The starting design was a 115-residue nanobody set against a luciferase domain-containing protein from Hymenobacter.

Target sequence: MKLAAKGPLQPPPVLSGPGQQTAEIIQSWPAIIAATHWDFYHRTRVDGADFYVGEAELGHIHLNGEVHLAATPALGLPLLKQHLASPLPYGQGPGDWVSFMIRTAADADHATWLFRLNYDRLRGTAVDVLIERLRAVSGKS

Starting nanobody: QLQLVESGGGLVQAGGSMRLSCAASRNFNYYVPGWHRQAPGKQRELVAKIDVYGASYADSVKGRFTISRDNTKNTVYLQMNSLKVEDTAVYYCAAVNPNTYEDYWGQGTQVTVSS

A model of the two together, with the target as the first chain:
Amino acid sequence: MKLAAKGPLQPPPVLSGPGQQTAEIIQSWPAIIAATHWDFYHRTRVDGADFYVGEAELGHIHLNGEVHLAATPALGLPLLKQHLASPLPYGQGPGDWVSFMIRTAADADHATWLFRLNYDRLRGTAVDVLIERLRAVSGKS
Amino acid sequence: QLQLVESGGGLVQAGGSMRLSCAASRNFNYYVPGWHRQAPGKQRELVAKIDVYGASYADSVKGRFTISRDNTKNTVYLQMNSLKVEDTAVYYCAAVNPNTYEDYWGQGTQVTVSS
């Protein structure tokens, strides 16, 4: 996914809800590029923040707090199976993208954790290591 | 590589009905289909779209137009009822991936509403 493919490359907006906490933490991570997320049918209307690791999209946060994470099936399917994220059909198949709604500060903490998993994947962490992190969260509840 | 072909346009009297169809060359489950229109001298506007949250409409067509999809036929429809002269436009079918913004557009079909 090329950085400017979705519209003009501009700094991301300040989000008005708890999602800004997540956006600020993501932007502290090495090699993150943040940009405005444009509405897909009105490509001059701001609709949130995009995040990239190099040229690969990590995911984005909409103005309403909805997260779309570019997880790939290897990470996304386990997330869905353990109910750590919600289904999103827009991709090459189940688990390619997943969603999560940020409404509270606790939701923002969970979203940050989701973004960190995918960030580590894009930075080269093996998926089986990431899946063990899911088991540590879910299996100890 | 996804191709979209509109059909069903033509001439209709005000108050009449018309159904537009948009046939996709393969399944489009990963896209948000939408109908747009462009009247002479105006900018293209989104008329209707249908995503995982349901259908949504421009204010000017709410209650008169209905978007629907039939995934078994790879087709999206626009049912237009109670047509007005101001609905006269070229109608375009589109399909967009809302995460990557990969998009495809049809060639357009003319709808003319006569008084």

The structures here were computed, and every effect on binding was judged from a model's assessment of the interface, with nothing measured. Residues are numbered sequentially along each chain, not by an antibody scheme.

The nanobody sat mainly across two target loops. In one, target Tyr41 lay against binder His36, Leu46, Lys49, Ala94 and Val96, while Phe40 met binder Val32 and CDR3. The other, target Pro89 to Gly91, touched all three CDRs. CDR3 also reached target Lys6, Arg43 and several strand residues.

Round 1 tested T100M in CDR3, which scored below the starting design. Binder Thr100 had rested against target Met1, whereas methionine only grazed Met1, Gln92 and Trp97. New contacts appeared elsewhere, but binder Val32 left target Phe40, and the backbones of Val32 and Gly34 lost their hydrogen bonds to target Tyr41. Those losses may have outweighed the gains.

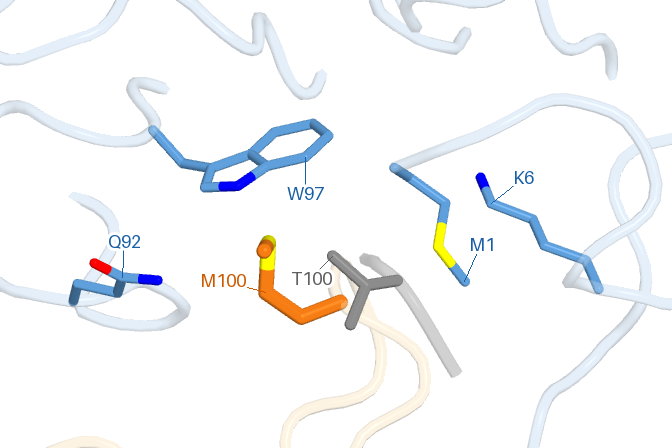
T100M beside target Met1, Lys6, Gln92 and Trp97, with the old side chain in gray, the new in orange and target residues in blue. These views use one predicted model apiece and draw its polar contacts as dashes; only those that persist from model to model count as bonds in the text.

With V96F in round 2, computed binding went down sharply. This CDR3 valine had fitted against target Phe40 and Tyr41, and the variant could not be placed reliably. A phenyl ring was probably too large for the space beside those aromatics.

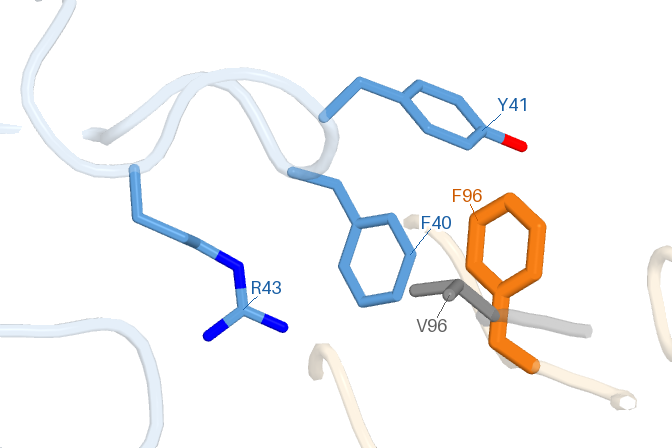
V96F with target Phe40, Tyr41 and Arg43.

Round 3 made K49I in CDR2, and the variant was predicted to bind more weakly. Lysine had lain against target Tyr41, and no dependable pose emerged with isoleucine. Lysine's flexible methylene chain can drape over a ring in a way that a short, branched side chain may not reproduce.

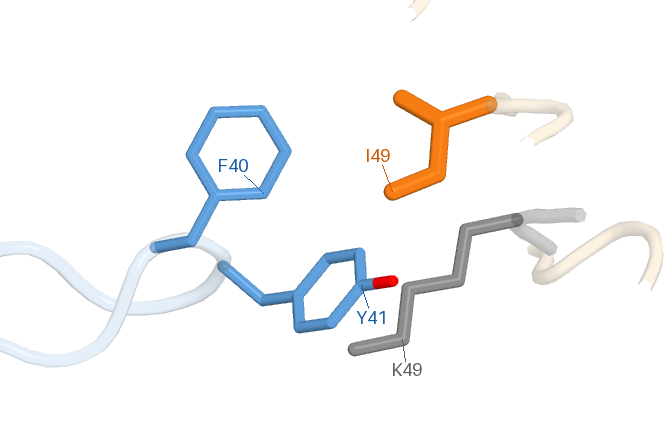
K49I near target Phe40 and Tyr41.

D103R, in round 4, was predicted to be strongly deleterious. Asp103 in CDR3 had formed a salt bridge with target Arg43. The variant's placement was uncertain, but exchanging an attractive pair for two positive charges is a likely cause.

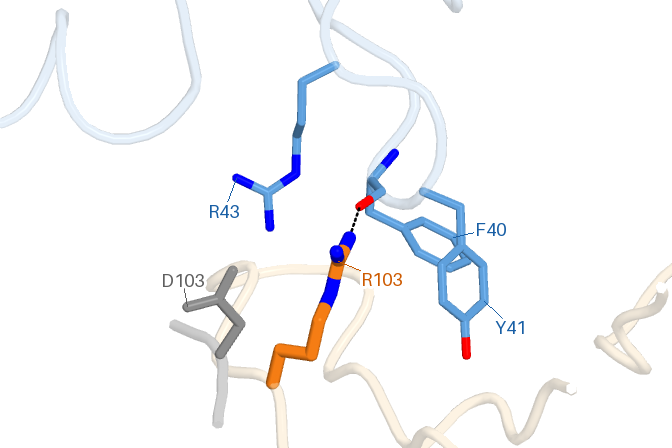
D103R alongside target Arg43, Phe40 and Tyr41.

Round 5 introduced P98N, and the modelled interface deteriorated greatly. The CDR3 proline had touched target Phe40 and Tyr90, spanning both loops, and asparagine gave no trustworthy pose. Being polar and more flexible, it may have cost both nonpolar contact and loop shape.

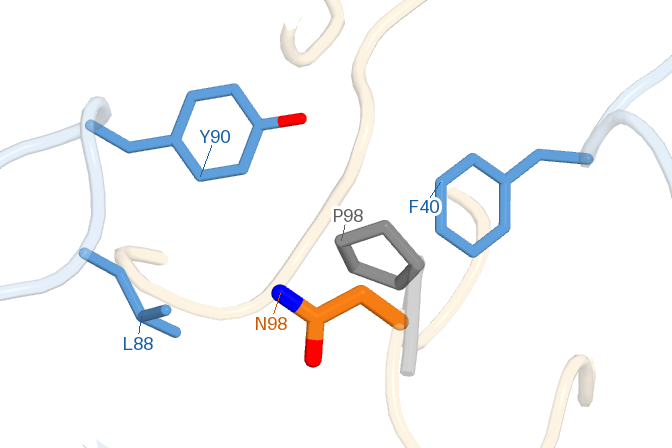
P98N with target Phe40, Leu88 and Tyr90.

In round 6, Y53D in CDR2 scored below the best design so far. Tyrosine had hydrogen-bonded to target Glu66, while aspartate kept no consistent contact with the target. It was probably too short, and its charge would tend to repel the glutamate.

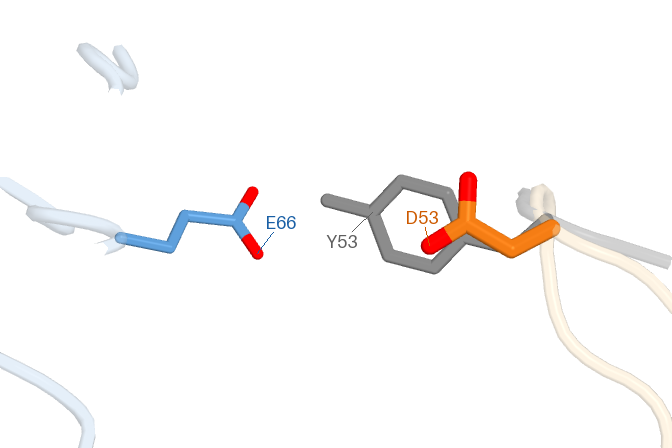
Y53D and target Glu66.

Round 7 tried T100I, and computed binding went down. Threonine had contacted target Met1, but the isoleucine variant was too uncertain in position to compare. Since methionine had also fared worse, this CDR3 site may prefer a small polar residue.

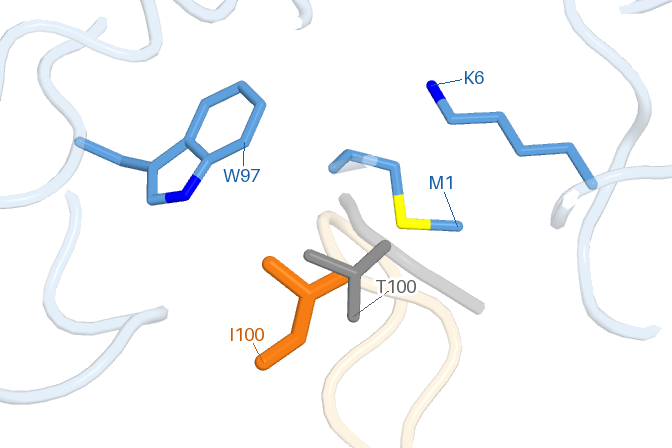
T100I near target Met1, Lys6 and Trp97.

P98A in round 8 scored far below the best design so far. The proline's fit against target Phe40 and Tyr90 again gave way to an unreliable pose. Alanine is nonpolar, so asparagine's polarity was unlikely to be the whole explanation, and both results pointed to the proline ring itself.

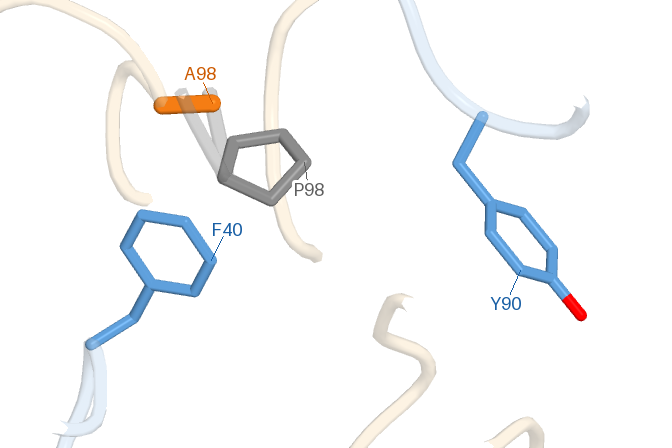
P98A with target Phe40 and Tyr90.

The round 9 variant, Y101T, was predicted to bind much more weakly. This CDR3 tyrosine had nestled among target Lys6, His37, Trp38, Asp39, Phe40 and Arg43, hydrogen-bonding to His37 and the Trp38 backbone. With threonine the model could not settle on a placement, plausibly because so small a side chain left the site unfilled.

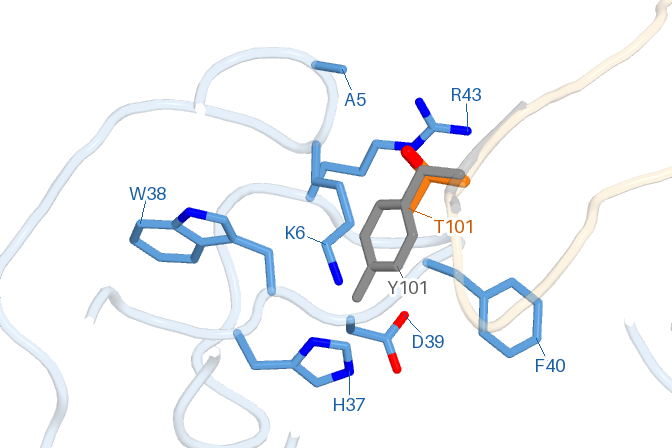
Y101T among target Lys6, His37 to Phe40, and Arg43.

Round 10 made G34K in CDR1, and the modelled interface deteriorated severely. The glycine backbone had hydrogen-bonded to target Tyr41, and the variant had no reliable pose. A lysine side chain may have obstructed the close approach that glycine allowed.

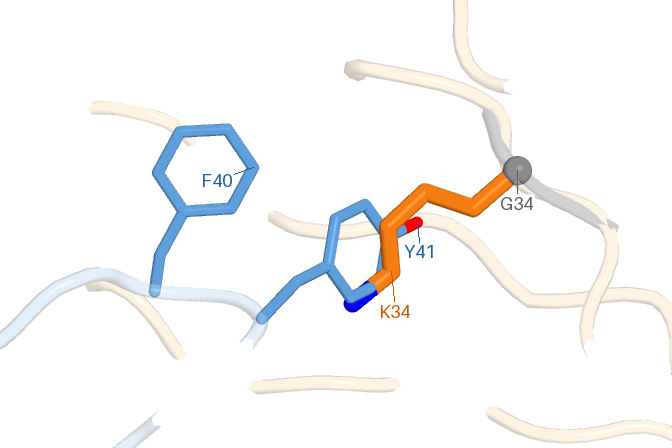
G34K laid onto the earlier design's pose, with target Phe40 and Tyr41.

V52L in round 11 was predicted to be neutral and was not kept. At this CDR2 position, both valine and leucine leaned on target Pro89 and Tyr90 and made a backbone hydrogen bond to Tyr90. The extra carbon apparently reached nothing new.

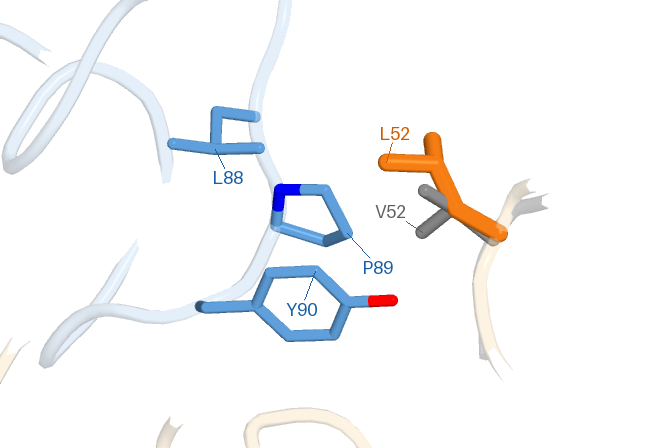
V52L beside target Leu88, Pro89 and Tyr90.

Round 12 brought Y30P in CDR1, and computed binding went down. Tyrosine had contacted target Pro89 and Gly91, whereas proline met Tyr90 and Gly91. Packing was also lost between binder Ala94 and target Tyr41, and between binder Asn99 and target His68. Proline's constrained backbone may have shifted how the nanobody sat.

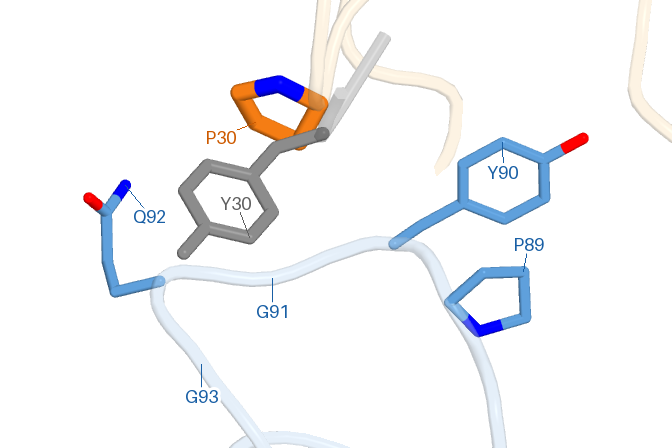
Y30P against the target loop from Pro89 to Gly93.

In round 13, Y30L scored above the starting design and became the best design so far. Leucine also traded target Pro89 for Tyr90 while keeping Gly91, and binder Asn99 lost its hydrogen bond to target His60 and its packing against His60 and His68. These contacts do not explain the gain. Leucine may have offered a suitable nonpolar surface without proline's constraint.

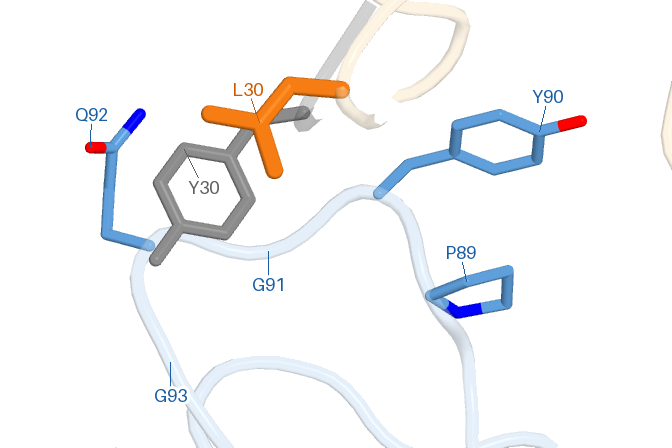
Y30L with target Pro89, Tyr90, Gly91, Gln92 and Gly93.

Round 14 added V52W to the Y30L design, and the modelled interface improved, so both substitutions were carried forward. In that background valine had touched only target Tyr90. Tryptophan reached Phe40, His62, Glu66 and His68 as well, although the backbone hydrogen bond to Tyr90 was absent from this model. Binder Tyr53 also gained a hydrogen bond to target Asn64. The broad indole probably covered surface beyond the reach of valine or leucine.

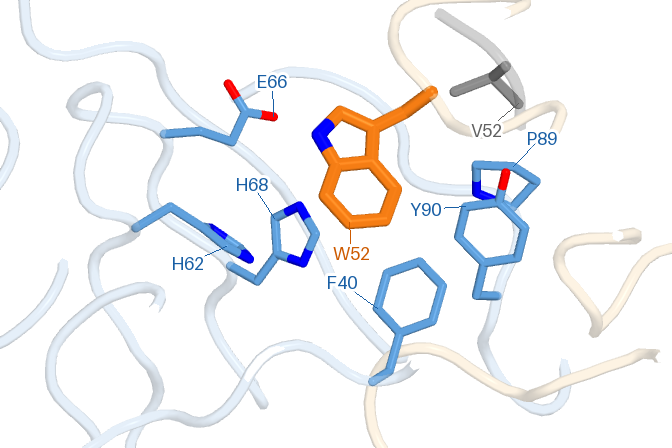
V52W among target Phe40, His62, Glu66, His68, Pro89 and Tyr90.

L30V in round 15 scored about level with the best design so far, and leucine stayed. Leucine had rested on target Gly91, while valine only brushed Pro89, Tyr90 and Gly91, and binder Asn99 regained packing against target His68. Close packing at position 30 therefore seemed to matter little.

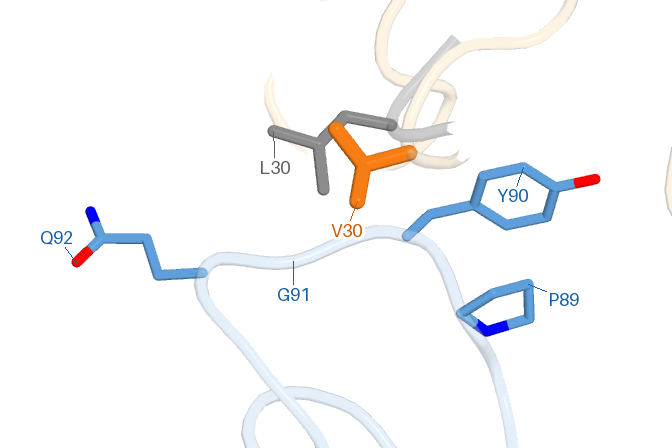
L30V near target Pro89 to Gln92.

Round 16 added Y101F to Y30L/V52W, and the variant was predicted to bind more tightly and was kept. Phenylalanine retained the contacts with target Lys6, His37 to Phe40, and Arg43, including its own backbone hydrogen bond to Arg43. It gave up the bond to the Trp38 backbone, and the one to His37 had already gone. Read alongside Y101T, this suggested that the ring mattered more than the hydroxyl, whose remaining bond may not have repaid the cost of leaving water.

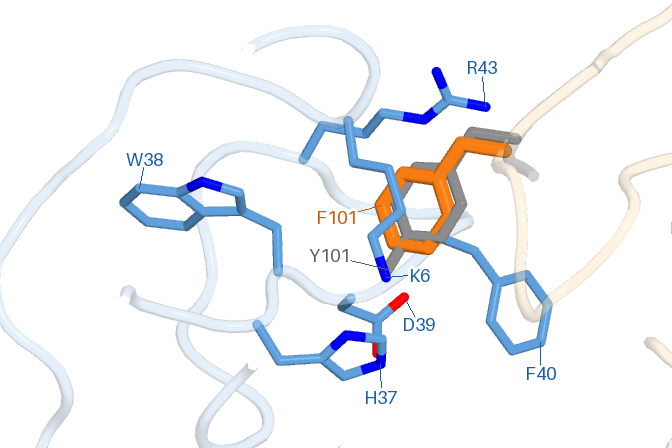
Y101F with target Lys6, His37, Trp38, Asp39, Phe40 and Arg43.

The best design overall was Y30L/V52W/Y101F, which scored far above the start and had a confidently predicted interface. In its model, the Trp52 backbone hydrogen-bonded to target Tyr90, and binder Asn99 to target His60 and His68.

Final nanobody: QLQLVESGGGLVQAGGSMRLSCAASRNFNLYVPGWHRQAPGKQRELVAKIDWYGASYADSVKGRFTISRDNTKNTVYLQMNSLKVEDTAVYYCAAVNPNTFEDYWGQGTQVTVSS

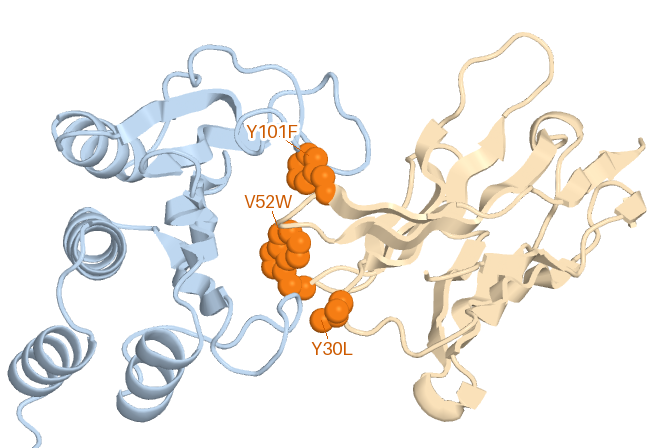
The whole final complex, with the target in pale blue, the binder in pale orange and the side chains that differ from the start as orange spheres.

For this target, the predictions favor a binder that fits closely around target Phe40 and Tyr41 while also holding Tyr90. On the binder, that means glycine at 34, a compact valine at 96, proline at 98 and lysine's long chain at 49. They favor aromatic rings where there appears to be room: phenylalanine at 101 against target His37 to Phe40, and tryptophan at 52 among target Phe40, His68 and Tyr90. The polar pairs to preserve are binder Asp103 with target Arg43 and binder Tyr53 with target Glu66. Leucine or valine is preferred at binder position 30, and threonine over methionine or isoleucine at 100.

The predictions argue against adding bulk at binder positions 34 or 96, removing the ring at 98 or 101, placing proline at 30, and facing target Arg43 or Glu66 with a like charge.